The target is an AlpA family transcriptional regulator from Actinomycetes.

Target sequence: MTASTARDQLTVSQLCEELQISRSTFYEWRQKGRAPVCLVLPNGSLRIRRRDLDRWLATCEEAA

Starting antibody Fv, numbered sequentially along each chain: VH: EVKLVESGGGLVKPGGSLKLSCAASGFKLENLFMSWVRQTPEKRLEWVATITPFPPIDYSLDSVKGRFTFFRDNARNTLYLQMSSLRSEDTAMYFCSRLRLRRRKIYWGQGTLVTVSS VL: DVLMTQTPLSLPVGLGDQASISCRSSQSLTYSNGNAYFEWYLQKPGQSPKLLIYKASNRASGVPDRFSGSGSGTDFTLKISRVEAEDLGVYYCFQSLHTPRTFGGGTKLEIK

Co-folded model of the target and the binder:
């Protein structure tokens, strides 16, 4: 079996659990243009690609 | 080396104010996840707040909302906790920490003691 | 608030003995994705707390394999297979699923 390279998408709830933040913090970040890049689904719900979360985190967790 | 040093603790009367500092060295604290945790005289640990890269602060304890504010001074590479309307229940050793969420590491300072007493 | 109840409060052991510490939460800490938002910390005398175990069973970086964590839902256990003098201190459980985030009351590990 070859290693999986499938891209994961997170819900807002999953993102908040991974970042250890409240949903209200996330939505305020998004309103202010500071949240990770979001995909908007046809029903209006949000998804975050793992790749985009990782890039966003690289600016917030890496040592100088 | 990565290091965090808290300071600014002391004895203060109820209703008073105090400003704690958390000086970082070996890394730039700008836009990083940080936290404040306190330990009471009874040795209970309390997660006070997660200091997120961008506002708003993710308060954990409801009892400190409106009384504790947090801010960064990037020029001094220092995180501040401004406390006001202090109560005896706020007496604790205050630790700041740097959170490395993906790497599952937490770097801690040695703490600074706040005593709120008549 | 989620109450985290640790037992025992004090645990005297001999060097080389096995030690076991329990933590029970008042609400489930296992989310629908199967992850437990549960951690163990050790605070050695005169030091700040240090992360030992995250997600109930994963050792943090640099933690010896004599430490093992297990459990899910509301019941969690930390085991130390061969206690060493450097393991002395107070062990705290911690949950991060519910706000406020809460610690247990601590278990003091002492050498007889």
């Amino acid at each position: 079996m070859t290693a999986s390279t499938a891209r994961d998408q997170l819900t807002v709830s999953q993102l908040c659990e991974e970042l250890q933040i409240s949903r209200s913090t996330f939505y305020e970040w998004r309103q202010k243009g500071r949240a990770p890049v979001c995909l908007v689904l046809p029903n209006g719900s949000l998804r975050i690609r793992r790749r985009d979360l990782d890039r966003w985190l690289a600016t917030c967790e890496e040592a100088a | 080396e990565v290091k965090l040093v808290e300071s600014g603790g002391g004895l203060v009367k109820p209703g008073g104010s105090l400003k704690l500092s958390c000086a970082a060295s070996g890394f730039k604290l700008e836009n990083l996840f940080m936290s404040w945790v306190r330990q009471t005289p009874e040795k209970r640990l309390e997660w006070v707040a997660t200091i997120t890269p961008f506002p708003p602060i993710d308060y954990s304890l409801d009892s400190v909302k409106g009384r504790f504010t947090f801010f960064r001074d990037n020029a001094r590479n220092t995180l501040y906790l401004q406390m006001s309307s202090l109560r005896s229940e706020d007496t604790a050793m205050y630790f700041c920490s740097r959170l490395r969420l993906r790497r599952r590491k937490i770097y801690w300072g040695q703490g600074t003691l706040v005593t709120v007493s008549s | 608030d989620v109450l985290m109840t640790q037992t025992p409060l004090s645990l005297p052991v001999g060097l080389g003995d096995q030690a076991s510490i329990s933590c029970r939460s008042s609400q489930s800490l296992t989310y629908s994705n199967g992850n437990a938002y549960f951690e163990w910390y050790l605070q050695k005398p005169g030091q700040s707390p240090k992360l030992l175990i995250y997600k109930a069973s994963n050792r943090a970086s640099g933690v010896p394999d004599r430490f093992s964590g297990s459990g899910s839902g509301t019941d969690f256990t930390l085991k130390i297979s061969r206690v060493e003098a450097e393991d002395l201190g107070v062990y705290y459980c911690f949950q991060s699923l519910h706000t406020p985030r809460t610690f247990g009351g601590g278990t003091k590990l002492e050498i007889k």

All structures and changes in binding here are predictions, not measurements.

## Step 1: heavy P55S + L101F

Heavy Pro55 makes a backbone hydrogen bond to target Trp29, while heavy Leu101 makes one to target Glu61 and rests against Leu19. Predicted binding is stronger, and this becomes the incumbent. Heavy Phe101 keeps the leucine's contacts, Ser55 only grazes target Lys32, and heavy Pro53 and Phe54 now make backbone hydrogen bonds to target Trp29 and Lys32, respectively. Removing the proline may let the loop settle, or the ring may cover Leu19 better.

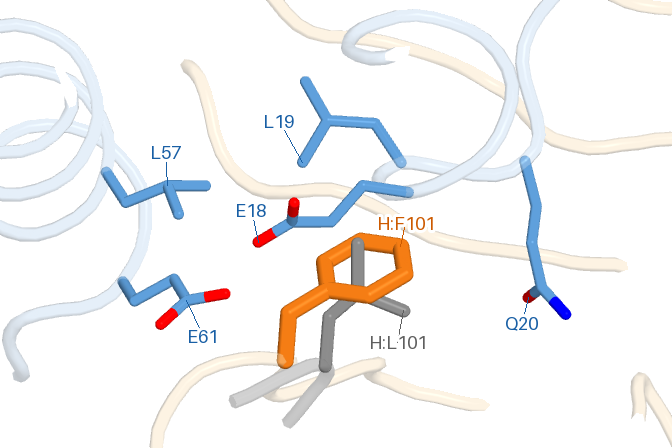
Heavy L101F, old side chain gray and new orange, with target Leu19, Leu57 and Glu61 in blue. Here and below, any dashes link polar atoms that lie close in one sampled model; the text counts only contacts that most of the models share.

## Step 2: heavy L32S + D58I + R100L

Heavy Leu32 contacts target Cys60 and Glu61, heavy Asp58 hydrogen-bonds to target Ser22 and Thr25, and heavy Arg100 brushes Glu61. Predicted affinity falls, so the incumbent stays. Heavy Leu100 engages Glu61, but Ser32 and Ile58 make little contact. Heavy Phe33 and Phe54 also lose their packing with target Trp29, a plausible cost.

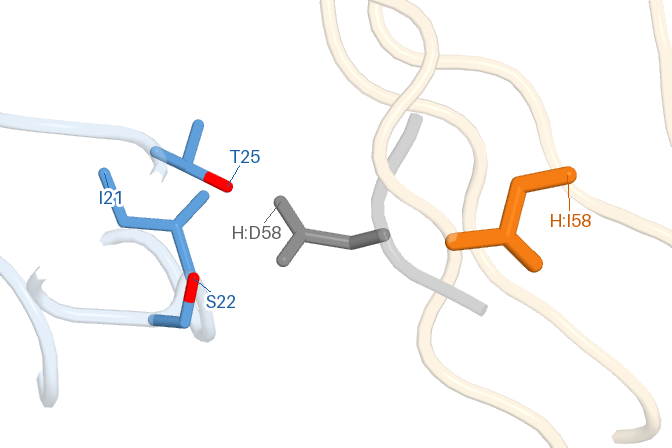
Heavy D58I with target Ile21, Ser22 and Thr25.

## Step 3: heavy N31M + light Y31I

Heavy Asn31 just reaches target Cys60, and light Tyr31 lies against target Glu17. The variant has weaker predicted binding and is dropped. Its placement on the target is too uncertain for contacts to explain why.

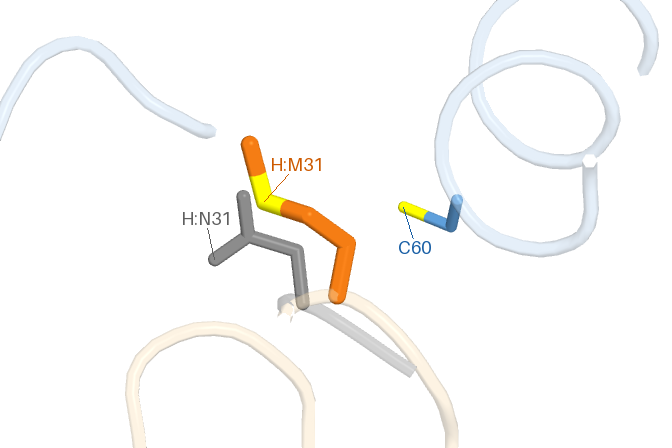
Heavy N31M with target Cys60.

## Step 4: heavy F33V + F101W + light Y37F

Heavy Phe33 sits against target Trp29 and Trp56, heavy Phe101 covers target Leu19, and light Tyr37 hydrogen-bonds to target Glu17. Predicted affinity falls sharply, and no reliable complex emerges. Valine may be too short to span both tryptophans, though losing the tyrosine hydroxyl could also matter.

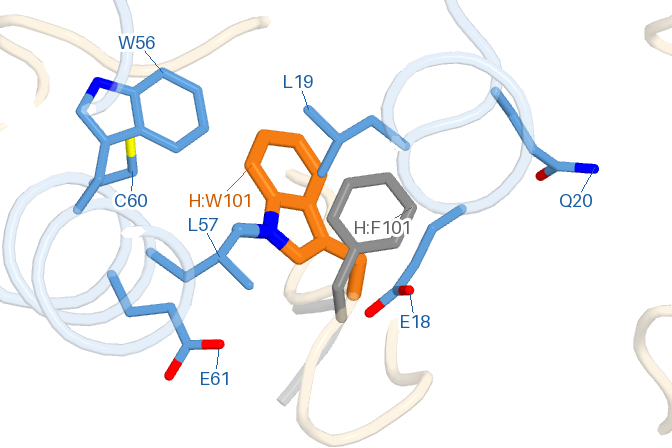
Heavy F101W with target Leu19, Trp56, Leu57 and Glu61.

## Step 5: heavy T52Y + R102Q

Heavy Thr52 touches target Thr25 and Trp29, while heavy Arg102 lies along target Leu57, Ala58 and Glu61. Predicted binding is much weaker. The model cannot place this variant with confidence, so crowding by tyrosine and lost positive charge beside an acidic stretch are only guesses.

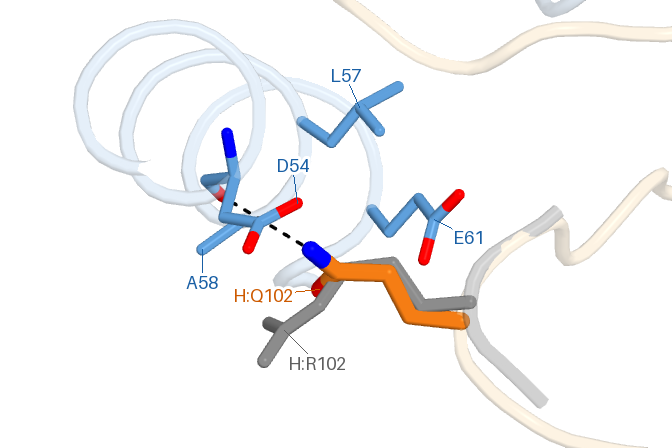
Heavy R102Q with target Asp54, Leu57, Ala58 and Glu61.

## Step 6: heavy N31F + P56A

Heavy Asn31 skims target Cys60, whereas heavy Pro56 nestles against target Thr25, Glu28 and Trp29. The result is a steep fall in predicted affinity, with no dependable structure. Alanine may sacrifice proline's fit and rigidity, or the phenylalanine may be too bulky.

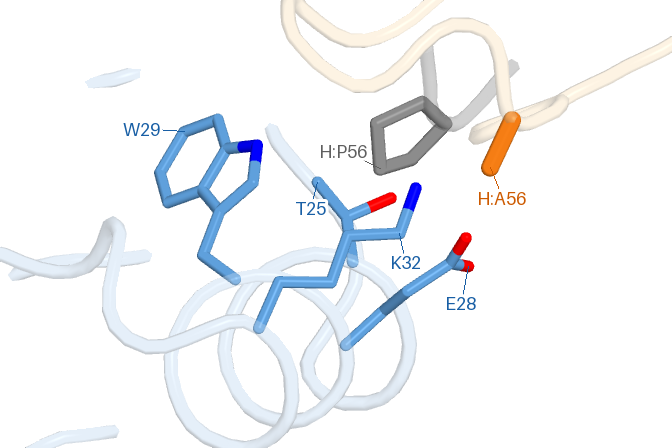
Heavy P56A, overlaid on the incumbent's pose, with target Thr25, Glu28 and Trp29.

## Step 7: heavy L32V + R100L + light N33S

Heavy Leu32 meets target Cys60 and Glu61, heavy Arg100 grazes Glu61, and light Asn33 hydrogen-bonds to target Glu17. Predicted affinity rises, and all three substitutions carry forward. Heavy Val32 and light Ser33 make little contact, but heavy Leu100 settles against Glu61. Light Ser96 and Arg101 gain packing with target Gln20, as does light Leu97 with Glu17. The smaller side chains may allow better seating overall.

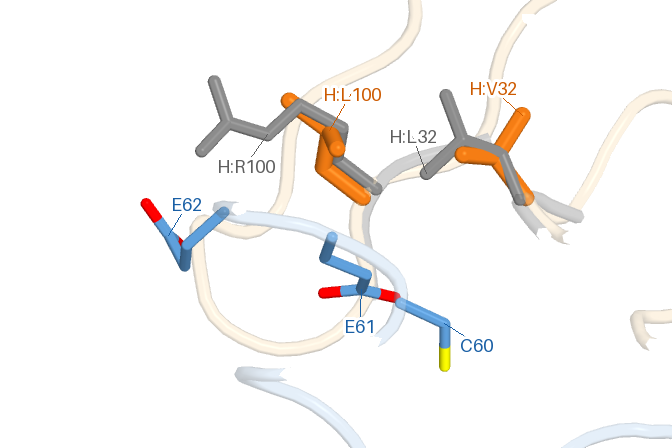
Heavy L32V + R100L with target Cys60, Glu61 and Glu62.

## Step 8: heavy F33W + P56G

Heavy Phe33 spans target Trp29 and Trp56, and heavy Pro56 contacts target Thr25, Glu28 and Trp29. Predicted binding is far weaker than the incumbent's, and the binding mode is unresolved. The indole could be too large, or glycine could loosen the loop.

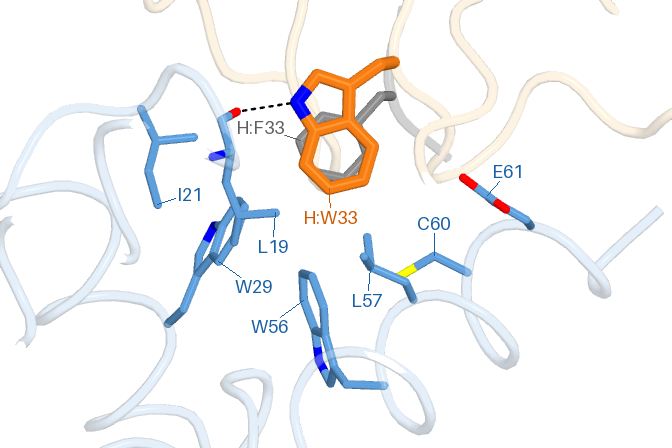
Heavy F33W with target Leu19, Trp29 and Trp56.

## Step 9: heavy V32A + light Y31A

Heavy Val32 scarcely reaches target Cys60, and light Tyr31 rests on target Glu17. The pair gives stronger predicted binding and becomes the incumbent. Neither alanine makes much contact, and some light-chain packing is lost. However, heavy Glu30 gains a salt bridge to target Arg34, while heavy Lys28 and Asn31 meet target Ala64 and Cys60, respectively. The benefit is probably indirect, with less bulk letting neighbours engage.

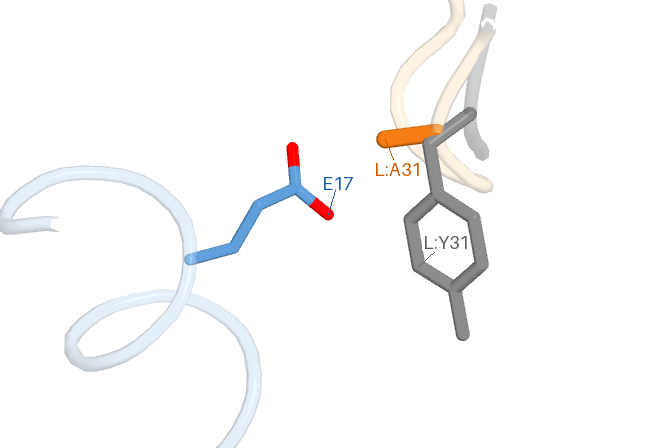
Light Y31A with target Glu17, the old binder overlaid on the new pose.

## Step 10: heavy P53M + R98L + light Y37D

Heavy Pro53 lies against target Trp29, heavy Arg98 brushes target Cys60 and Glu61, and light Tyr37 hydrogen-bonds to target Glu17. Predicted affinity falls a long way. Heavy Met53 adds contacts with target Trp56 and Cys60, but light Asp37 puts a negative charge beside Glu17, and the salt bridge to target Arg34 breaks. These electrostatic costs may outweigh the extra packing.

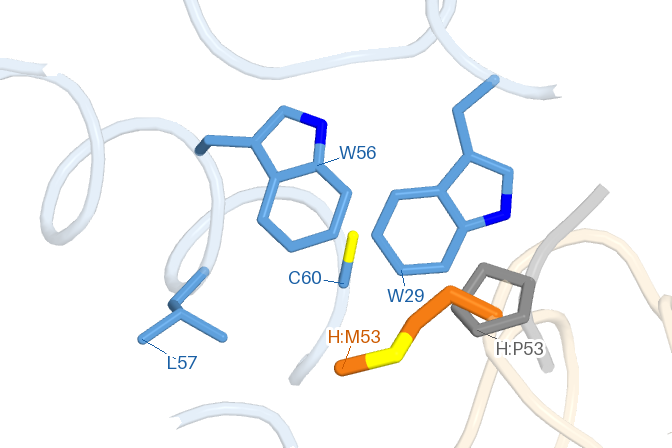
Heavy P53M with target Trp29, Trp56 and Cys60.

## Step 11: heavy N31L + P53V + F54K

Heavy Asn31 contacts target Cys60, heavy Pro53 contacts target Trp29, and heavy Phe54 fits among target Trp29, Arg34 and Trp56. Much weaker predicted binding follows. Heavy Leu31 retains its contact, but Val53 and Lys54 lose their packing with the tryptophans, and the Arg34 salt bridge goes. A cation beside that arginine is likely a poor replacement for an aromatic ring.

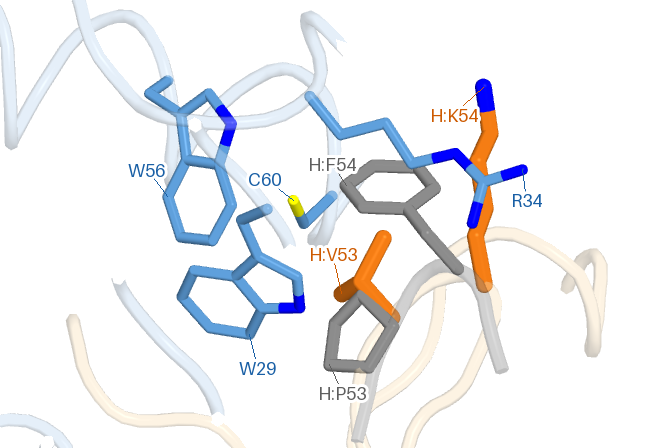
Heavy P53V + F54K with target Trp29, Arg34 and Trp56.

## Step 12: heavy T52V + D58I

Heavy Thr52 touches target Thr25, and heavy Asp58 hydrogen-bonds to target Ser22 and Thr25. Predicted affinity is about the same, so the incumbent stays. Both new side chains contact target Ile21, and the valine also reaches Trp29. Hydrophobic packing may offset the lost hydrogen bonds.

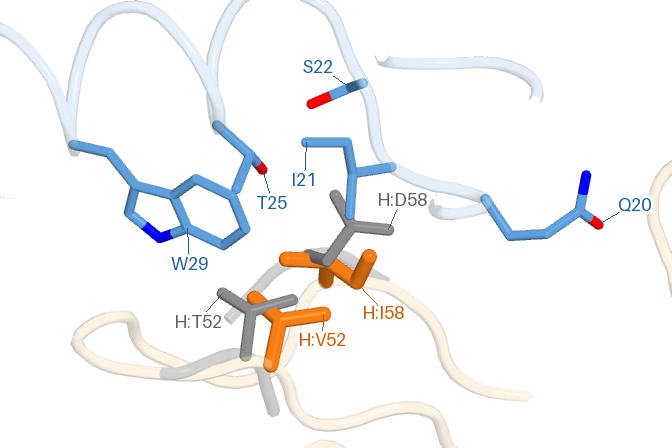
Heavy T52V + D58I with target Ile21, Ser22, Thr25 and Trp29.

## Step 13: heavy G26L + P53K + light S33H

Heavy Gly26 skims target Ala63 and Ala64, heavy Pro53 rests on target Trp29, and light Ser33 hydrogen-bonds to target Glu17 in the incumbent. Predicted binding is far weaker. Heavy Leu26 adds little, heavy Lys53 trades Trp29 for target Trp56, Thr59 and Cys60, and light His33 shifts to target Gln14. The Arg34 salt bridge breaks again, and a charge in this hydrophobic patch may be costly too.

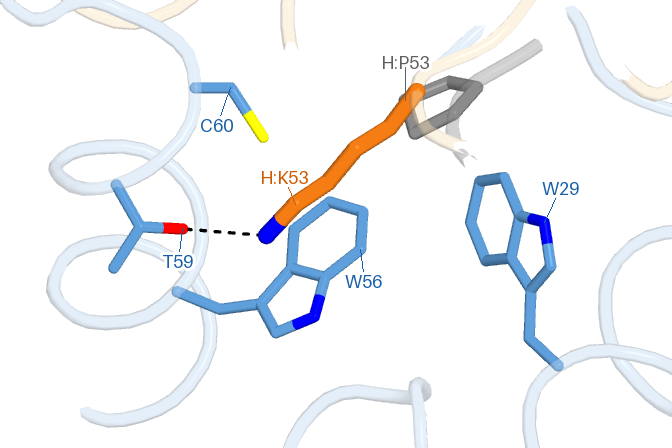
Heavy P53K with target Trp29, Trp56, Thr59 and Cys60.

## Step 14: heavy N31G + F101W

Heavy Asn31 touches target Cys60, while heavy Phe101 covers target Glu18, Leu19 and Leu57. Predicted affinity holds level, and neither substitution is kept. Heavy Gly31 only grazes Cys60, and heavy Trp101 exchanges Glu18 for target Gln20. Tryptophan appears to fit, pointing to the other substitutions as the trouble in step 4.

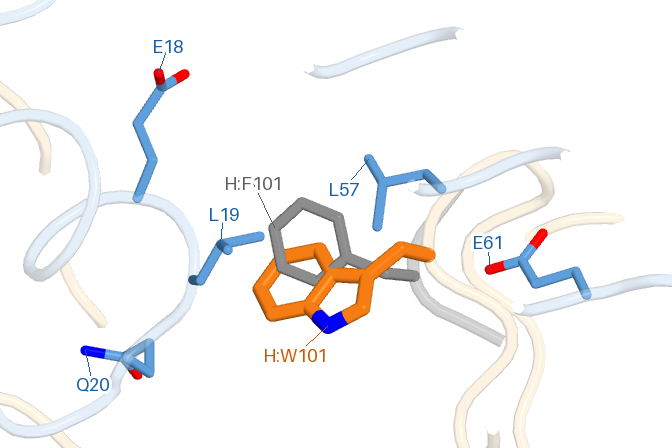
Heavy F101W with target Glu18, Leu19, Gln20 and Leu57.

## Step 15: heavy F33D + light A31L

Heavy Phe33 contacts target Trp29 and Trp56, and light Ala31 just reaches target Glu17. Predicted affinity falls steeply, leaving no trustworthy complex. Burying a carboxylate against the tryptophans is a likely penalty, though the leucine may contribute.

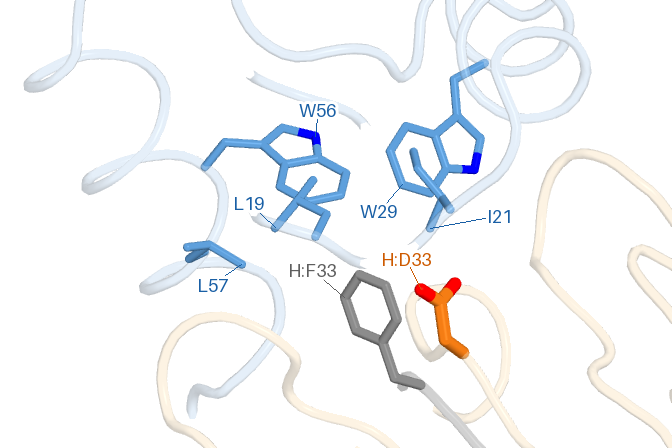
Heavy F33D, overlaid on the incumbent's pose, with target Trp29 and Trp56.

## Step 16: heavy K28I + D58V + light R101K

Heavy Lys28 touches target Ala64, heavy Asp58 hydrogen-bonds to target Ser22 and Thr25, and light Arg101 to the target Gln20 backbone. With predicted binding essentially unchanged, the incumbent remains. Heavy Ile28 keeps its contact, but those hydrogen bonds disappear. New ones, from heavy Gly26 to target Ala64 and heavy Ser55 to target Glu28, may compensate.

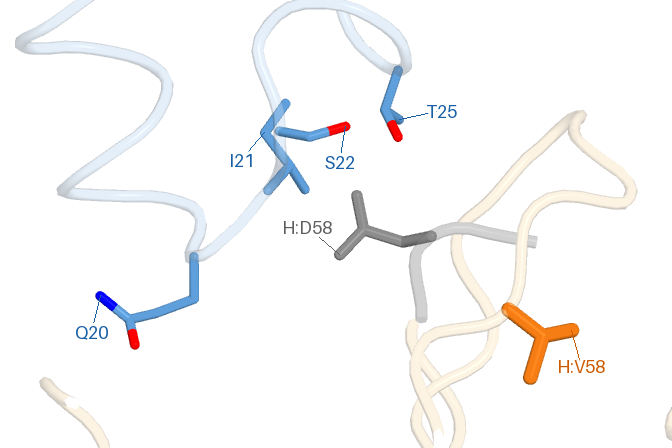
Heavy D58V with target Ile21, Ser22 and Thr25.

## Step 17: light Y37Q + S96T

Light Tyr37 and Ser96 hydrogen-bond to target Glu17 and Gln20, respectively. Predicted affinity hardly moves, and the pair is not adopted. Light Gln37 bonds to the Glu17 backbone, and light Thr96 leans on Gln20. Light Ser32 also takes over from Ser33 in bonding to Glu17, suggesting that this glutamate accepts various neutral donors.

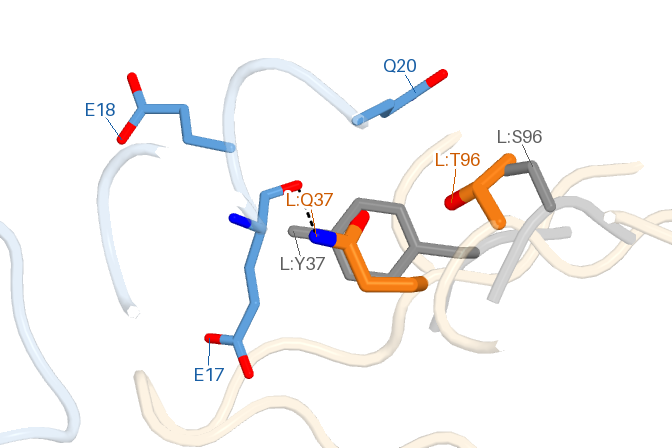
Light Y37Q + S96T with target Glu17, Glu18 and Gln20.

## Step 18: heavy E30K + F101L

Heavy Glu30 pairs with target Arg34, and heavy Phe101 covers target Glu18, Leu19 and Leu57. Predicted binding is weaker. Heavy Lys30 finds no stable partner, and Leu101 keeps only Leu19 and the backbone bond to target Glu61. Charge reversal and reduced coverage could each contribute.

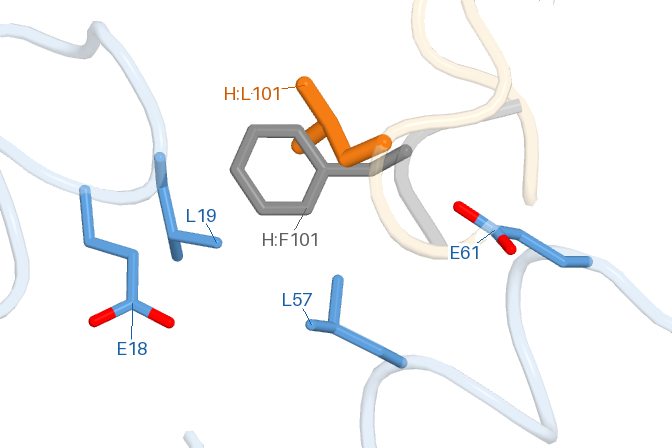
Heavy F101L with target Glu18, Leu19, Leu57 and Glu61.

## The resulting design

The best design comes from step 9 and carries heavy L32A + P55S + R100L + L101F and light Y31A + N33S. Its predicted binding is much stronger than the starting design's, with moderate confidence in the modelled interface.

Final sequence: VH: EVKLVESGGGLVKPGGSLKLSCAASGFKLENAFMSWVRQTPEKRLEWVATITPFSPIDYSLDSVKGRFTFFRDNARNTLYLQMSSLRSEDTAMYFCSRLLFRRRKIYWGQGTLVTVSS VL: DVLMTQTPLSLPVGLGDQASISCRSSQSLTASSGNAYFEWYLQKPGQSPKLLIYKASNRASGVPDRFSGSGSGTDFTLKISRVEAEDLGVYYCFQSLHTPRTFGGGTKLEIK

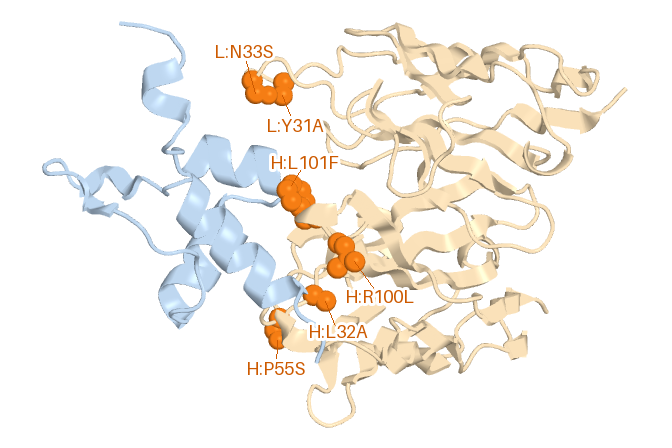
The final complex, target pale blue and binder pale orange, with side chains changed from the start as orange spheres.

The predictions favor covering target Trp29 and Trp56 with phenylalanines at heavy 33 and 54, supported by prolines at heavy 53 and 56. Every variant altering one of these has far weaker predicted binding, though none was changed alone. They also favor an aromatic at heavy 101 over target Leu19 and Leu57, with heavy Leu100 and Arg102 along target Glu61.

Around that core, the modelled preference is for small side chains at heavy 32 and light 31 and 33, a neutral hydrogen-bond donor at light 37, and probably an acid at heavy 30. Heavy 58 tolerates a hydrophobic residue in some combinations. The predictions argue against charges in the tryptophan patch, acids beside target Glu17 and lysines facing target Arg34.